# Mutating a nanobody against a Streptomycetaceae LuxR family transcriptional regulator

Target, the regulator or possibly one domain of it: MVELQAGRREWFCALAWARVLGGQGREADAWETLAPYVATRWWTAVVAAAELLEGWGRIDEAIDLTRTGMEAGHPMALEAYTRLLARHGRAGEAFDLLVPHIHDWVLATALVDVASVAGRDE

Starting nanobody (VHH): QVQLQESGGGLVQAGGSLRLSCVASGRIFDDDLMVWFRQAPGKERKFVAAIVRSMTSYAESVKGRFTISRDNAKNTVHLQMNSLKPEDTAVYYCHSFDPRIKAQYWGKGTQVTVSS

In silico complex, binder last:
């Protein structure tokens, strides 16, 4: 019996369904599927929803969503936020945000990746 | 295993300039994160400047006065320090991060002393 796993299955199913709906052009329905999870400010849901928004071309909304997760202090949200900034022409800002965190190898790796993106835009 | 060795430190009058060098025992790649830190007597080690690929960042206290650069052909990173102030007096450390293997390396440091 996997009652403790029920919430995780519900999330994975919701995310999978939202991705199907988005692929069909049903973005409002996809968002409605994820909205209850995003409302809890759970970083996994916030990052996943931001990736959907980015894929739909709603870049400013994706950035705003990940910014709120980053401001809540979660390290994974900072990584997602800075990589999103870099993908959309704000690599310099992302680089400066990551420098204080080079003691964390995940964030140091993100810093190198952000610099690589900036180099390709040159 | 990469070894880093700093040089170019010394005694200089305020307003003067110094150029620090950090030579690596192995190749420096564009994706290597190279950093200068400094540690004043009795203080914590503090960030000075970083470079990876063409991107650089500087501590606010040194912006406009210090320039970090790299010469991959010579496996060397430099810190050009202009308009030096007594508060720049510290041991300067070279640091590298290899993102491919998640390895960090530190040099032994070089002393910079700026007299009034």
């Amino acid at each position: 019996m996997v009652e403790l796993q029920a919430g995780r299955r519900e999330w994975f199913c919701a995310l999978a369904w939202a991705r199907v709906l988005g692929g069909q052009g049903r973005e409002a329905d996809a968002w409605e599927t994820l909205a209850p999870y995003v409302a809890t400010r759970w970083w996994t849901a916030v990052v996943a929803a931001a990736e959907l928004l980015e894929g739909w071309g709603r870049i400013d909304e994706a950035i705003d969503l990940t910014r709120t997760g980053m401001e809540a202090g979660h390290p994974m949200a900072l990584e997602a936020y800075t990589r999103l900034l870099a993908r959309h022409g704000r690599a310099g800002e992302a680089f400066d945000l990551l420098v204080p965190h080079i003691h964390d190898w995940v964030l140091a790796t993100a810093l190198v990746d952000v610099a690589s993106v900036a180099g390709r835009d040159e | 295993q990469v070894q880093l060795q700093e040089s170019g430190g010394g005694l200089v009058q305020a307003g003067g300039s110094l150029r620090l060098s950090c030579v690596a025992s192995g190749r420096i790649f564009d994706d290597d994160l190279m950093v200068w830190f400094r540690q004043a007597p009795g203080k914590e080690r503090k960030f000075v400047a970083a470079i990876v690929r063409s991107m650089t960042s500087y501590a606010e206290s040194v912006k406009g006065r210090f320039t970090i650069s790299r010469d991959n052909a010579k496996n060397t990173v430099h810190l050009q320090m202009n308009s030096l102030k007594p508060e720049d007096t510290a041991v300067y450390y070279c640091h590298s991060f290899d993102p491919r293997i998640k390895a960090q390396y530190w040099g032994k440091g070089t002393q910079v002393t700026v007299s009034s």

The site was a mostly helical, largely hydrophobic surface. The binder's CDR1 and framework met target V99, I102, L111 and V112, CDR2 reached from target F95 and D96 to A115, A118 and E122, and CDR3 lay against target W105, A108 and V112. Residues are numbered sequentially along each chain.

All structures and changes in binding were computational predictions, and none was checked by experiment. Each design was made from, and compared with, the best so far, called the incumbent.

## 1. S54->Q and P99->A

With S54->Q and P99->A, the design ranked about level with the starting nanobody, which remained the incumbent. In CDR2, glutamine preserved serine's hydrogen bond to target E122, and in CDR3, alanine rested on target V112 as proline had. Both replacements apparently did the same jobs as the originals.

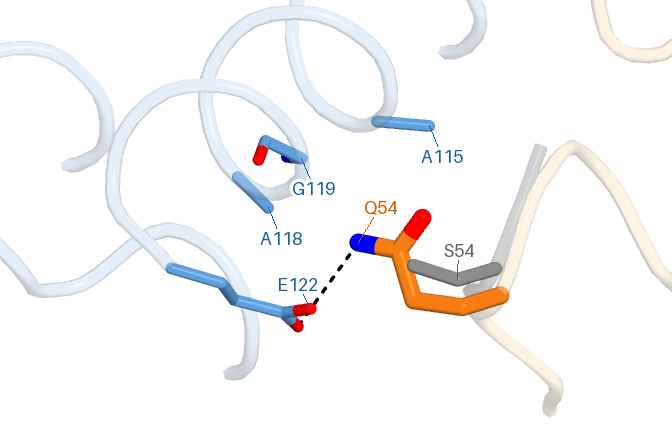
S54->Q near target A115, A118 and E122, with the old side chain gray, the new one orange and target residues blue. These views use one predicted model apiece and draw its polar contacts as dashes; a bond that most other predictions lack is treated as absent in the text.

## 2. D31->S and M55->A

Combining D31->S with M55->A was predicted to impair binding. Binder D31 had touched target V112, while M55 in CDR2 spanned target F95, A115 and A118. Alanine is probably too short to cover that hydrophobic patch, but the variant could not be placed reliably and neither mutation was tested alone.

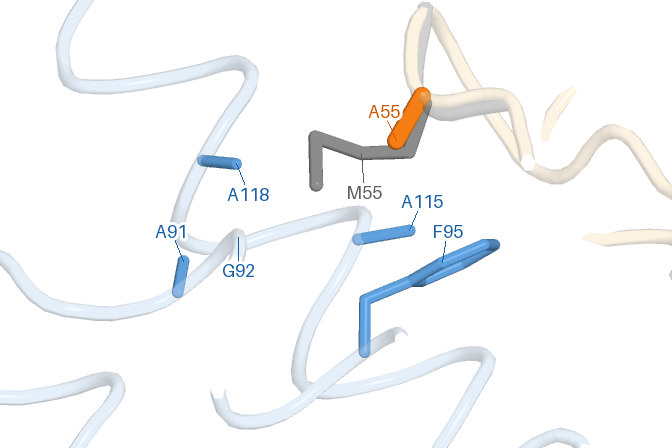
M55->A overlaid on the incumbent's pose, beside target F95, A115 and A118.

## 3. L33->S, R53->A and S57->N

The design carrying L33->S, R53->A and S57->N ranked far worse. In the incumbent, L33 lay against target I102 and L111, R53 met target S116, and S57 touched target F95 while hydrogen-bonding to D96. No dependable binding arrangement emerged. Putting a small polar serine against aliphatic target residues was one plausible cost.

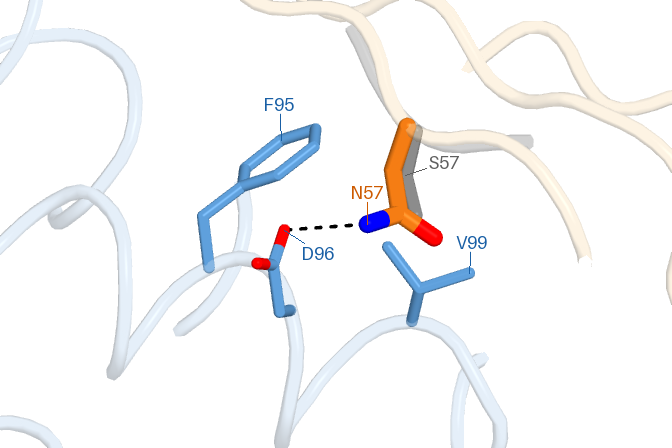
S57->N with target F95, D96 and V99.

## 4. R53->Y and S57->G

Two CDR2 mutations, R53->Y and S57->G, were predicted to improve binding, and both were carried forward. Tyrosine kept the contact with target S116 and added A115, whose methyl group suits an aromatic face. Glycine gave up the hydrogen bond to target D96 and only grazed F95 and V99, while binder D31 loosened from target V112. The contacts suggested tyrosine as the source of the gain, without proving it.

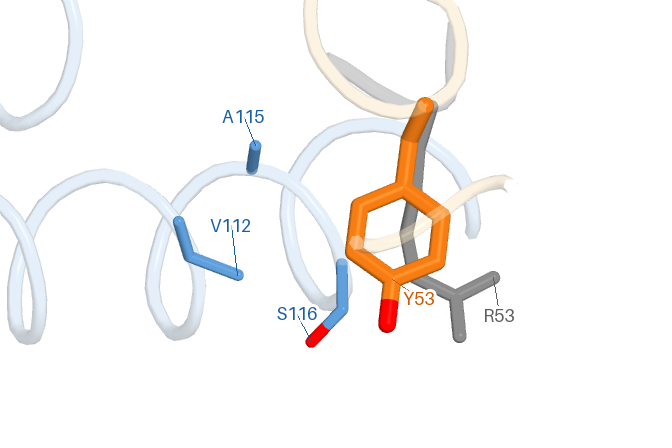
R53->Y with target V112, A115 and S116.

## 5. L33->I, Y53->S and P99->R

Together, L33->I, Y53->S and P99->R ranked far below the new incumbent. The binder's placement was uncertain, leaving only the old contacts as a guide. Serine removed the ring from target A115 and S116, and arginine introduced a charge where proline had met hydrophobic target V112. Either could have contributed, as could the altered branching at binder position 33.

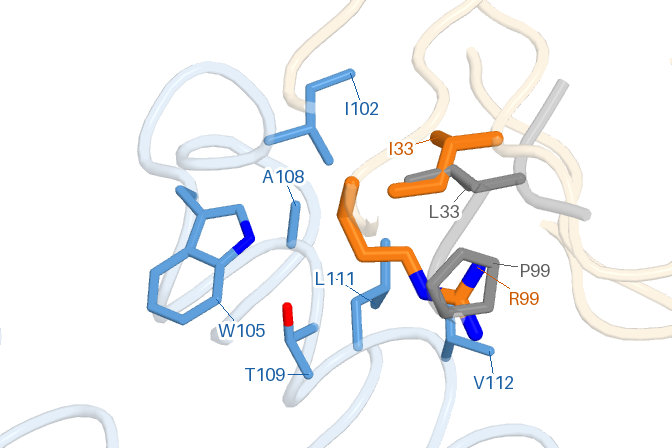
L33->I and P99->R with target I102, W105, L111 and V112.

## 6. V35->G and A50->Y

A large loss of binding was predicted for V35->G with A50->Y. Tyrosine reached target F95, V99, I102 and L111, where alanine had only brushed I102. However, glycine lost valine's hold on target I102, and binder V52 came away from target F95. The added ring may have disturbed a fit that was already close.

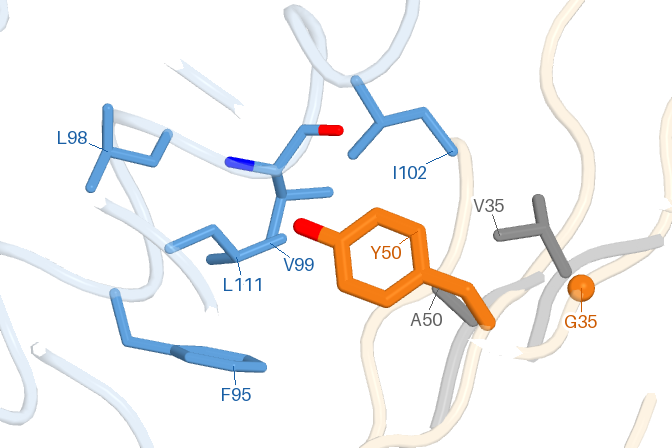
A50->Y and V35->G among target F95, V99, I102 and L111.

## 7. D31->V and G57->A

The pair D31->V and G57->A ranked far worse. Valine found no stable partner, while alanine settled against target V99. Binder V52, Y53 and P99 gained contacts with target L111, V112 and T109, respectively, and framework F47 lost target I102. These shifts did not explain so large a decline.

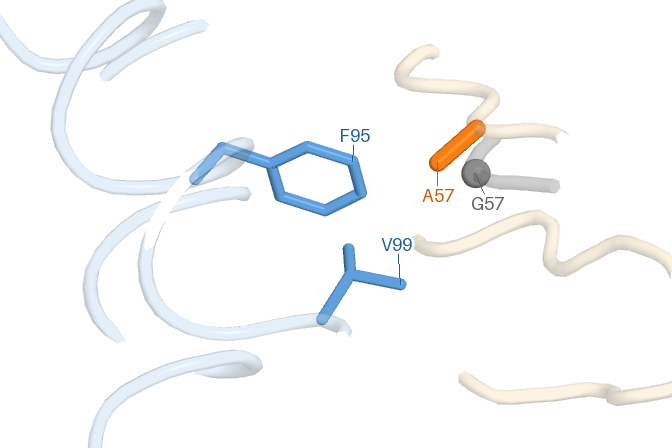
G57->A beside target F95 and V99.

## 8. R100->Y

On its own, R100->Y left the ranking essentially unchanged and was not retained. Neither side chain at this CDR3 position engaged the target consistently, which probably explains why exchanging a charge for a ring mattered little here.

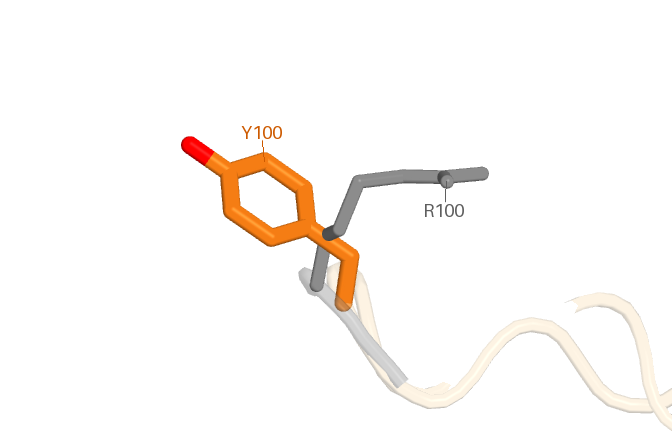
R100->Y, with no target residue near enough to be drawn.

## 9. Y53->F, M55->E and Q104->G

Introducing Y53->F, M55->E and Q104->G was predicted to impair binding severely. The binder adopted a different pose, with E55 hydrogen-bonded to target H103, F53 lacking a stable contact and G104 skimming target G119. Burying a carboxylate in methionine's hydrophobic patch would be costly, which may have prompted the move.

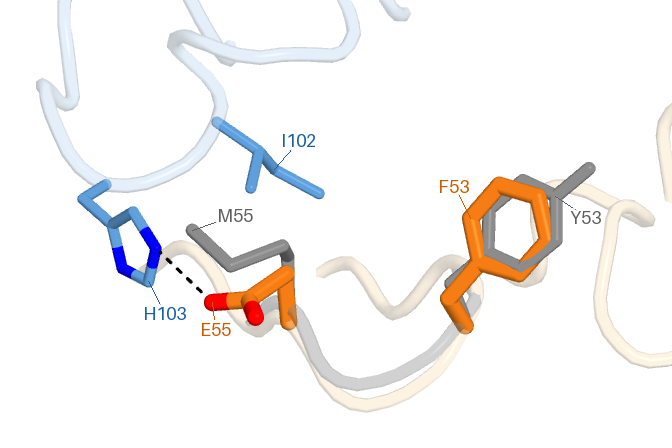
M55->E and Y53->F with target I102 and H103, the old binder overlaid on the new pose.

## 10. L33->M and T56->I

The L33->M and T56->I design ranked worse. Methionine retained leucine's contacts with target I102, L111 and V112 and added A108, while binder position 56 stayed at the fringe of target F95. The contacts offered no clear cause, although ordering a more flexible side chain can carry a cost.

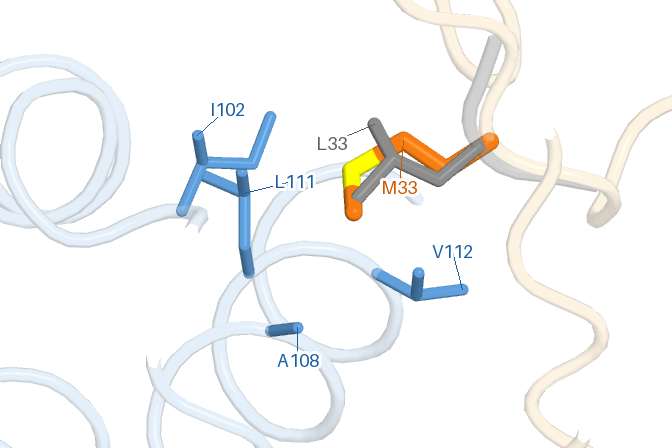
L33->M among target I102, A108, L111 and V112.

## 11. M55->L and Q104->L

Predicted binding fell sharply with M55->L and Q104->L. Binder L55 still met target F95 and A115 but no longer reached A118. L104 lost glutamine's faint contact with target W105, from which binder F97 also parted. Methionine's longer, unbranched chain may fit its patch better, though the CDR3 changes could share responsibility.

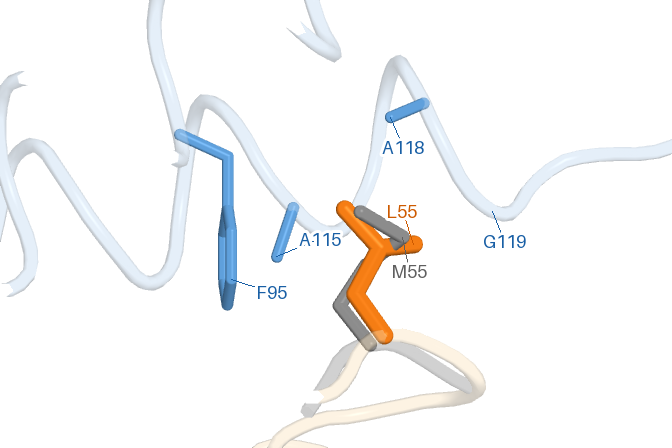
M55->L with target F95, A115, A118 and G119.

## 12. L33->I and Y53->L

Pairing L33->I with Y53->L gave a worse ranking. Both positions kept their partners, and isoleucine added target A108. Binder V52 also gained target L111, and binder P99 gained target A108 and T109. The broader contact did not account for the result, and side-chain shape may have mattered more.

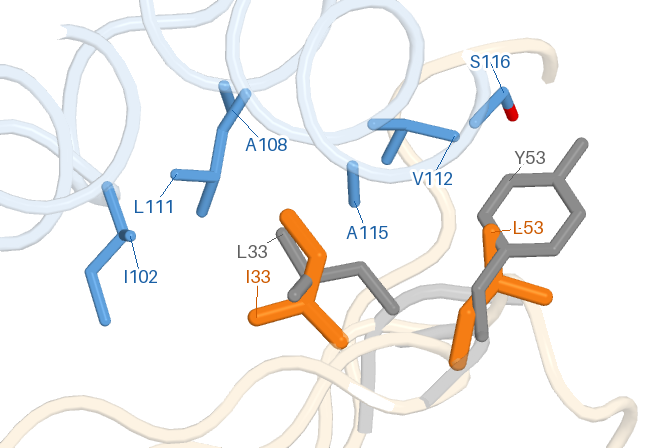
L33->I and Y53->L with target I102, A108, L111, A115 and S116.

## 13. Y53->R and Q104->D

The reversion Y53->R, made alongside Q104->D, was predicted to impair binding. Arginine met target S116 but not A115, and aspartate lost the marginal contact with target W105. This agreed with design 4 in favoring tyrosine, although a second mutation again clouded the comparison.

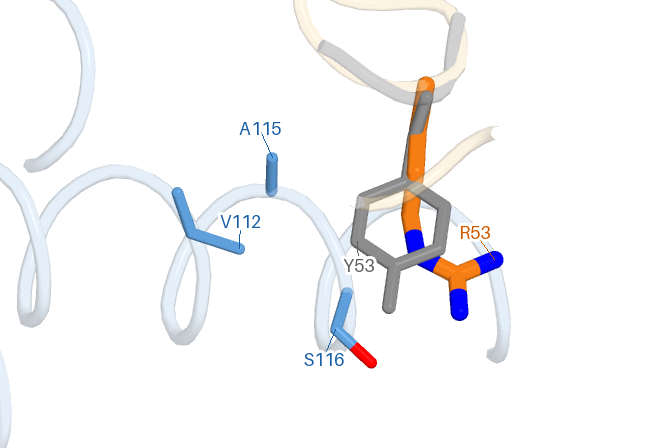
Y53->R beside target V112, A115 and S116.

## 14. T56->V, G57->F and A103->T

The combination of T56->V, G57->F and A103->T ranked far worse. The original residues had made only glancing contacts, T56 and G57 around target F95 and A103 at target W105. Without a trustworthy model of the new complex, the cause remained unresolved.

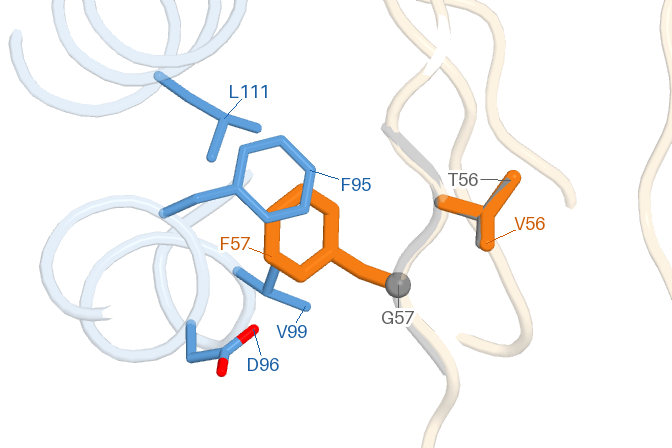
G57->F and T56->V overlaid on the incumbent's pose, near target F95, D96 and V99.

## 15. T56->K and P99->M

No appreciable change in binding was predicted for T56->K with P99->M, so the incumbent stood. Lysine, like threonine, stayed peripheral to target F95. Methionine kept target V112 and extended to W105 and T109, suggesting that a flexible nonpolar chain was tolerated there.

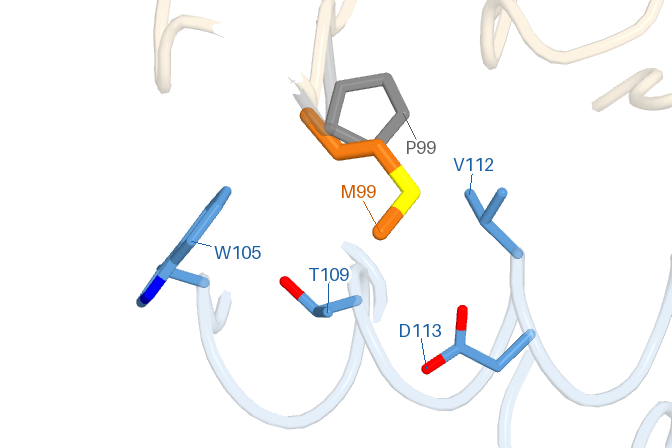
P99->M with target W105, T109 and V112.

## 16. F97->I

The single mutation F97->I ranked better, and this design became the incumbent. Phenylalanine had rested on target W105 and A108, whereas isoleucine met target I102. Binder H95 gained a hydrogen bond to target H103, and binder P99 added target A108 and T109, although framework F47 lost target I102. The smaller aliphatic side chain probably let CDR3 seat more favorably.

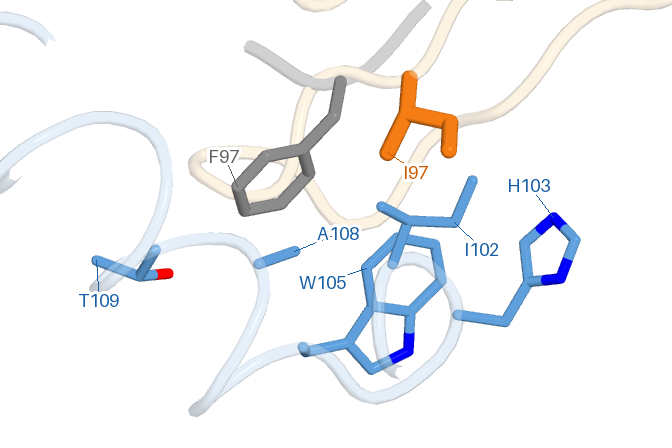
F97->I with target I102, H103, W105 and A108.

## 17. G57->Y, D98->N and R100->Y

Adding G57->Y, D98->N and R100->Y was predicted to improve binding, and all three were kept. Binder Y57 lay against target D96 and V99, while N98 still only brushed target W105. Binder Y100 covered target T109, V112 and D113 and hydrogen-bonded to D113, in keeping with tyrosine's mixed nonpolar and polar character. Elsewhere, binder Y53 gained target V112 and binder V52 lost target A115.

R100->Y had been neutral in design 8, so its new contacts presumably depended on I97 or the accompanying mutations. Its share of the gain was not isolated.

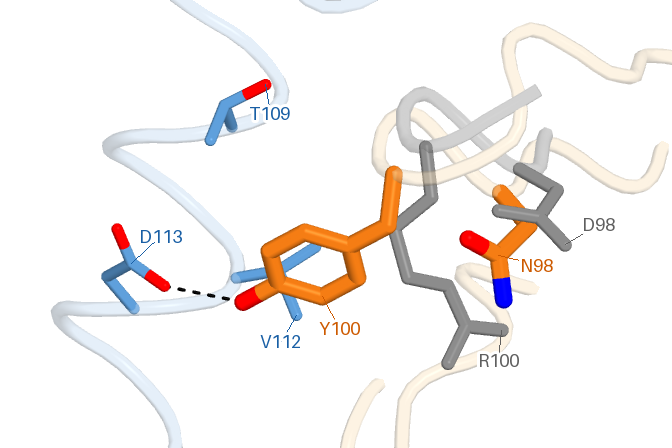
R100->Y and D98->N with target T109, V112 and D113.

## 18. P99->Y

With P99->Y alone, the design ranked far worse. Tyrosine hydrogen-bonded to the backbone of target I102 and kept W105, A108 and V112, but not T109. Meanwhile, binder L33 lost target L111, and binder V35 and F37 both lost target I102. The bulky ring apparently gained its hydrogen bond at the expense of the central hydrophobic packing.

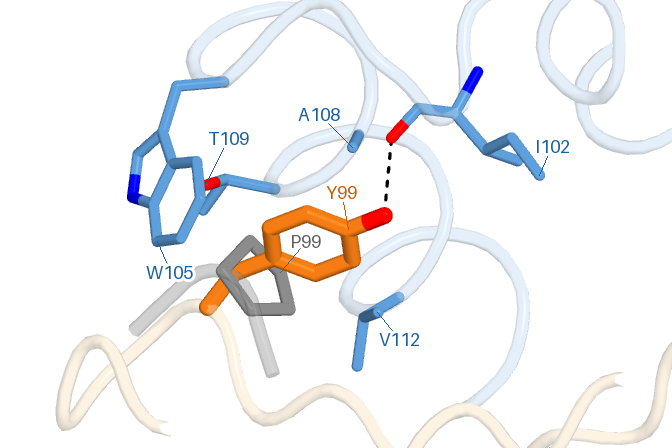
P99->Y among target I102, W105, A108, T109 and V112.

## The final design and the target's preferences

Design 17 was the best overall: QVQLQESGGGLVQAGGSLRLSCVASGRIFDDDLMVWFRQAPGKERKFVAAIVYSMTYYAESVKGRFTISRDNAKNTVHLQMNSLKPEDTAVYYCHSINPYIKAQYWGKGTQVTVSS

It carried R53->Y, S57->Y (by way of glycine), F97->I, D98->N and R100->Y. It ranked far better than the starting nanobody, and its interface was predicted with confidence.

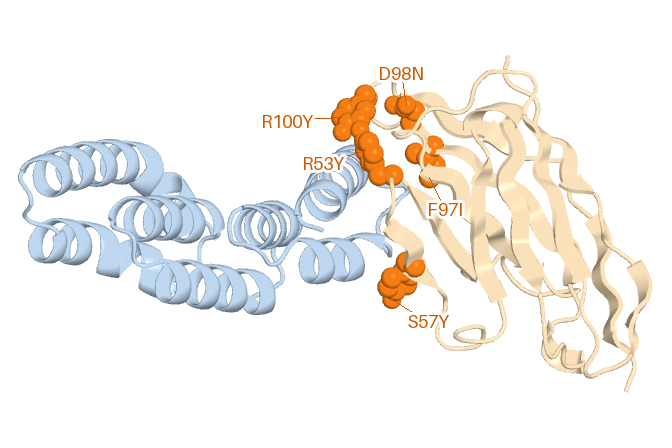
The final complex, with the target pale blue, the binder pale orange and side chains that differ from the start as orange spheres.

The predictions favored a hydrophobic center, with binder L33, V35, F37 and I97 gathered around target I102 and framework F47 on target V99. Isoleucine over phenylalanine at 97 was the only gain traced to one mutation, and it came with a hydrogen bond from binder H95 to target H103. In CDR2, the favored design used nonpolar V52 and long, unbranched M55 against target F95. Tyrosines occupied the partly polar rim: Y53 by target A115 and S116, Y57 by target D96 and V99, and Y100 by target T109 and D113.

Binder position 99 appeared to accept proline, alanine or methionine, whereas tyrosine was strongly disfavored. Every design that replaced binder L33, V35, M55 or Y53 ranked worse, though always with other mutations present. Above all, the predictions argued against adding bulk or hydrogen bonds that displace the packing around target F95, I102 and L111.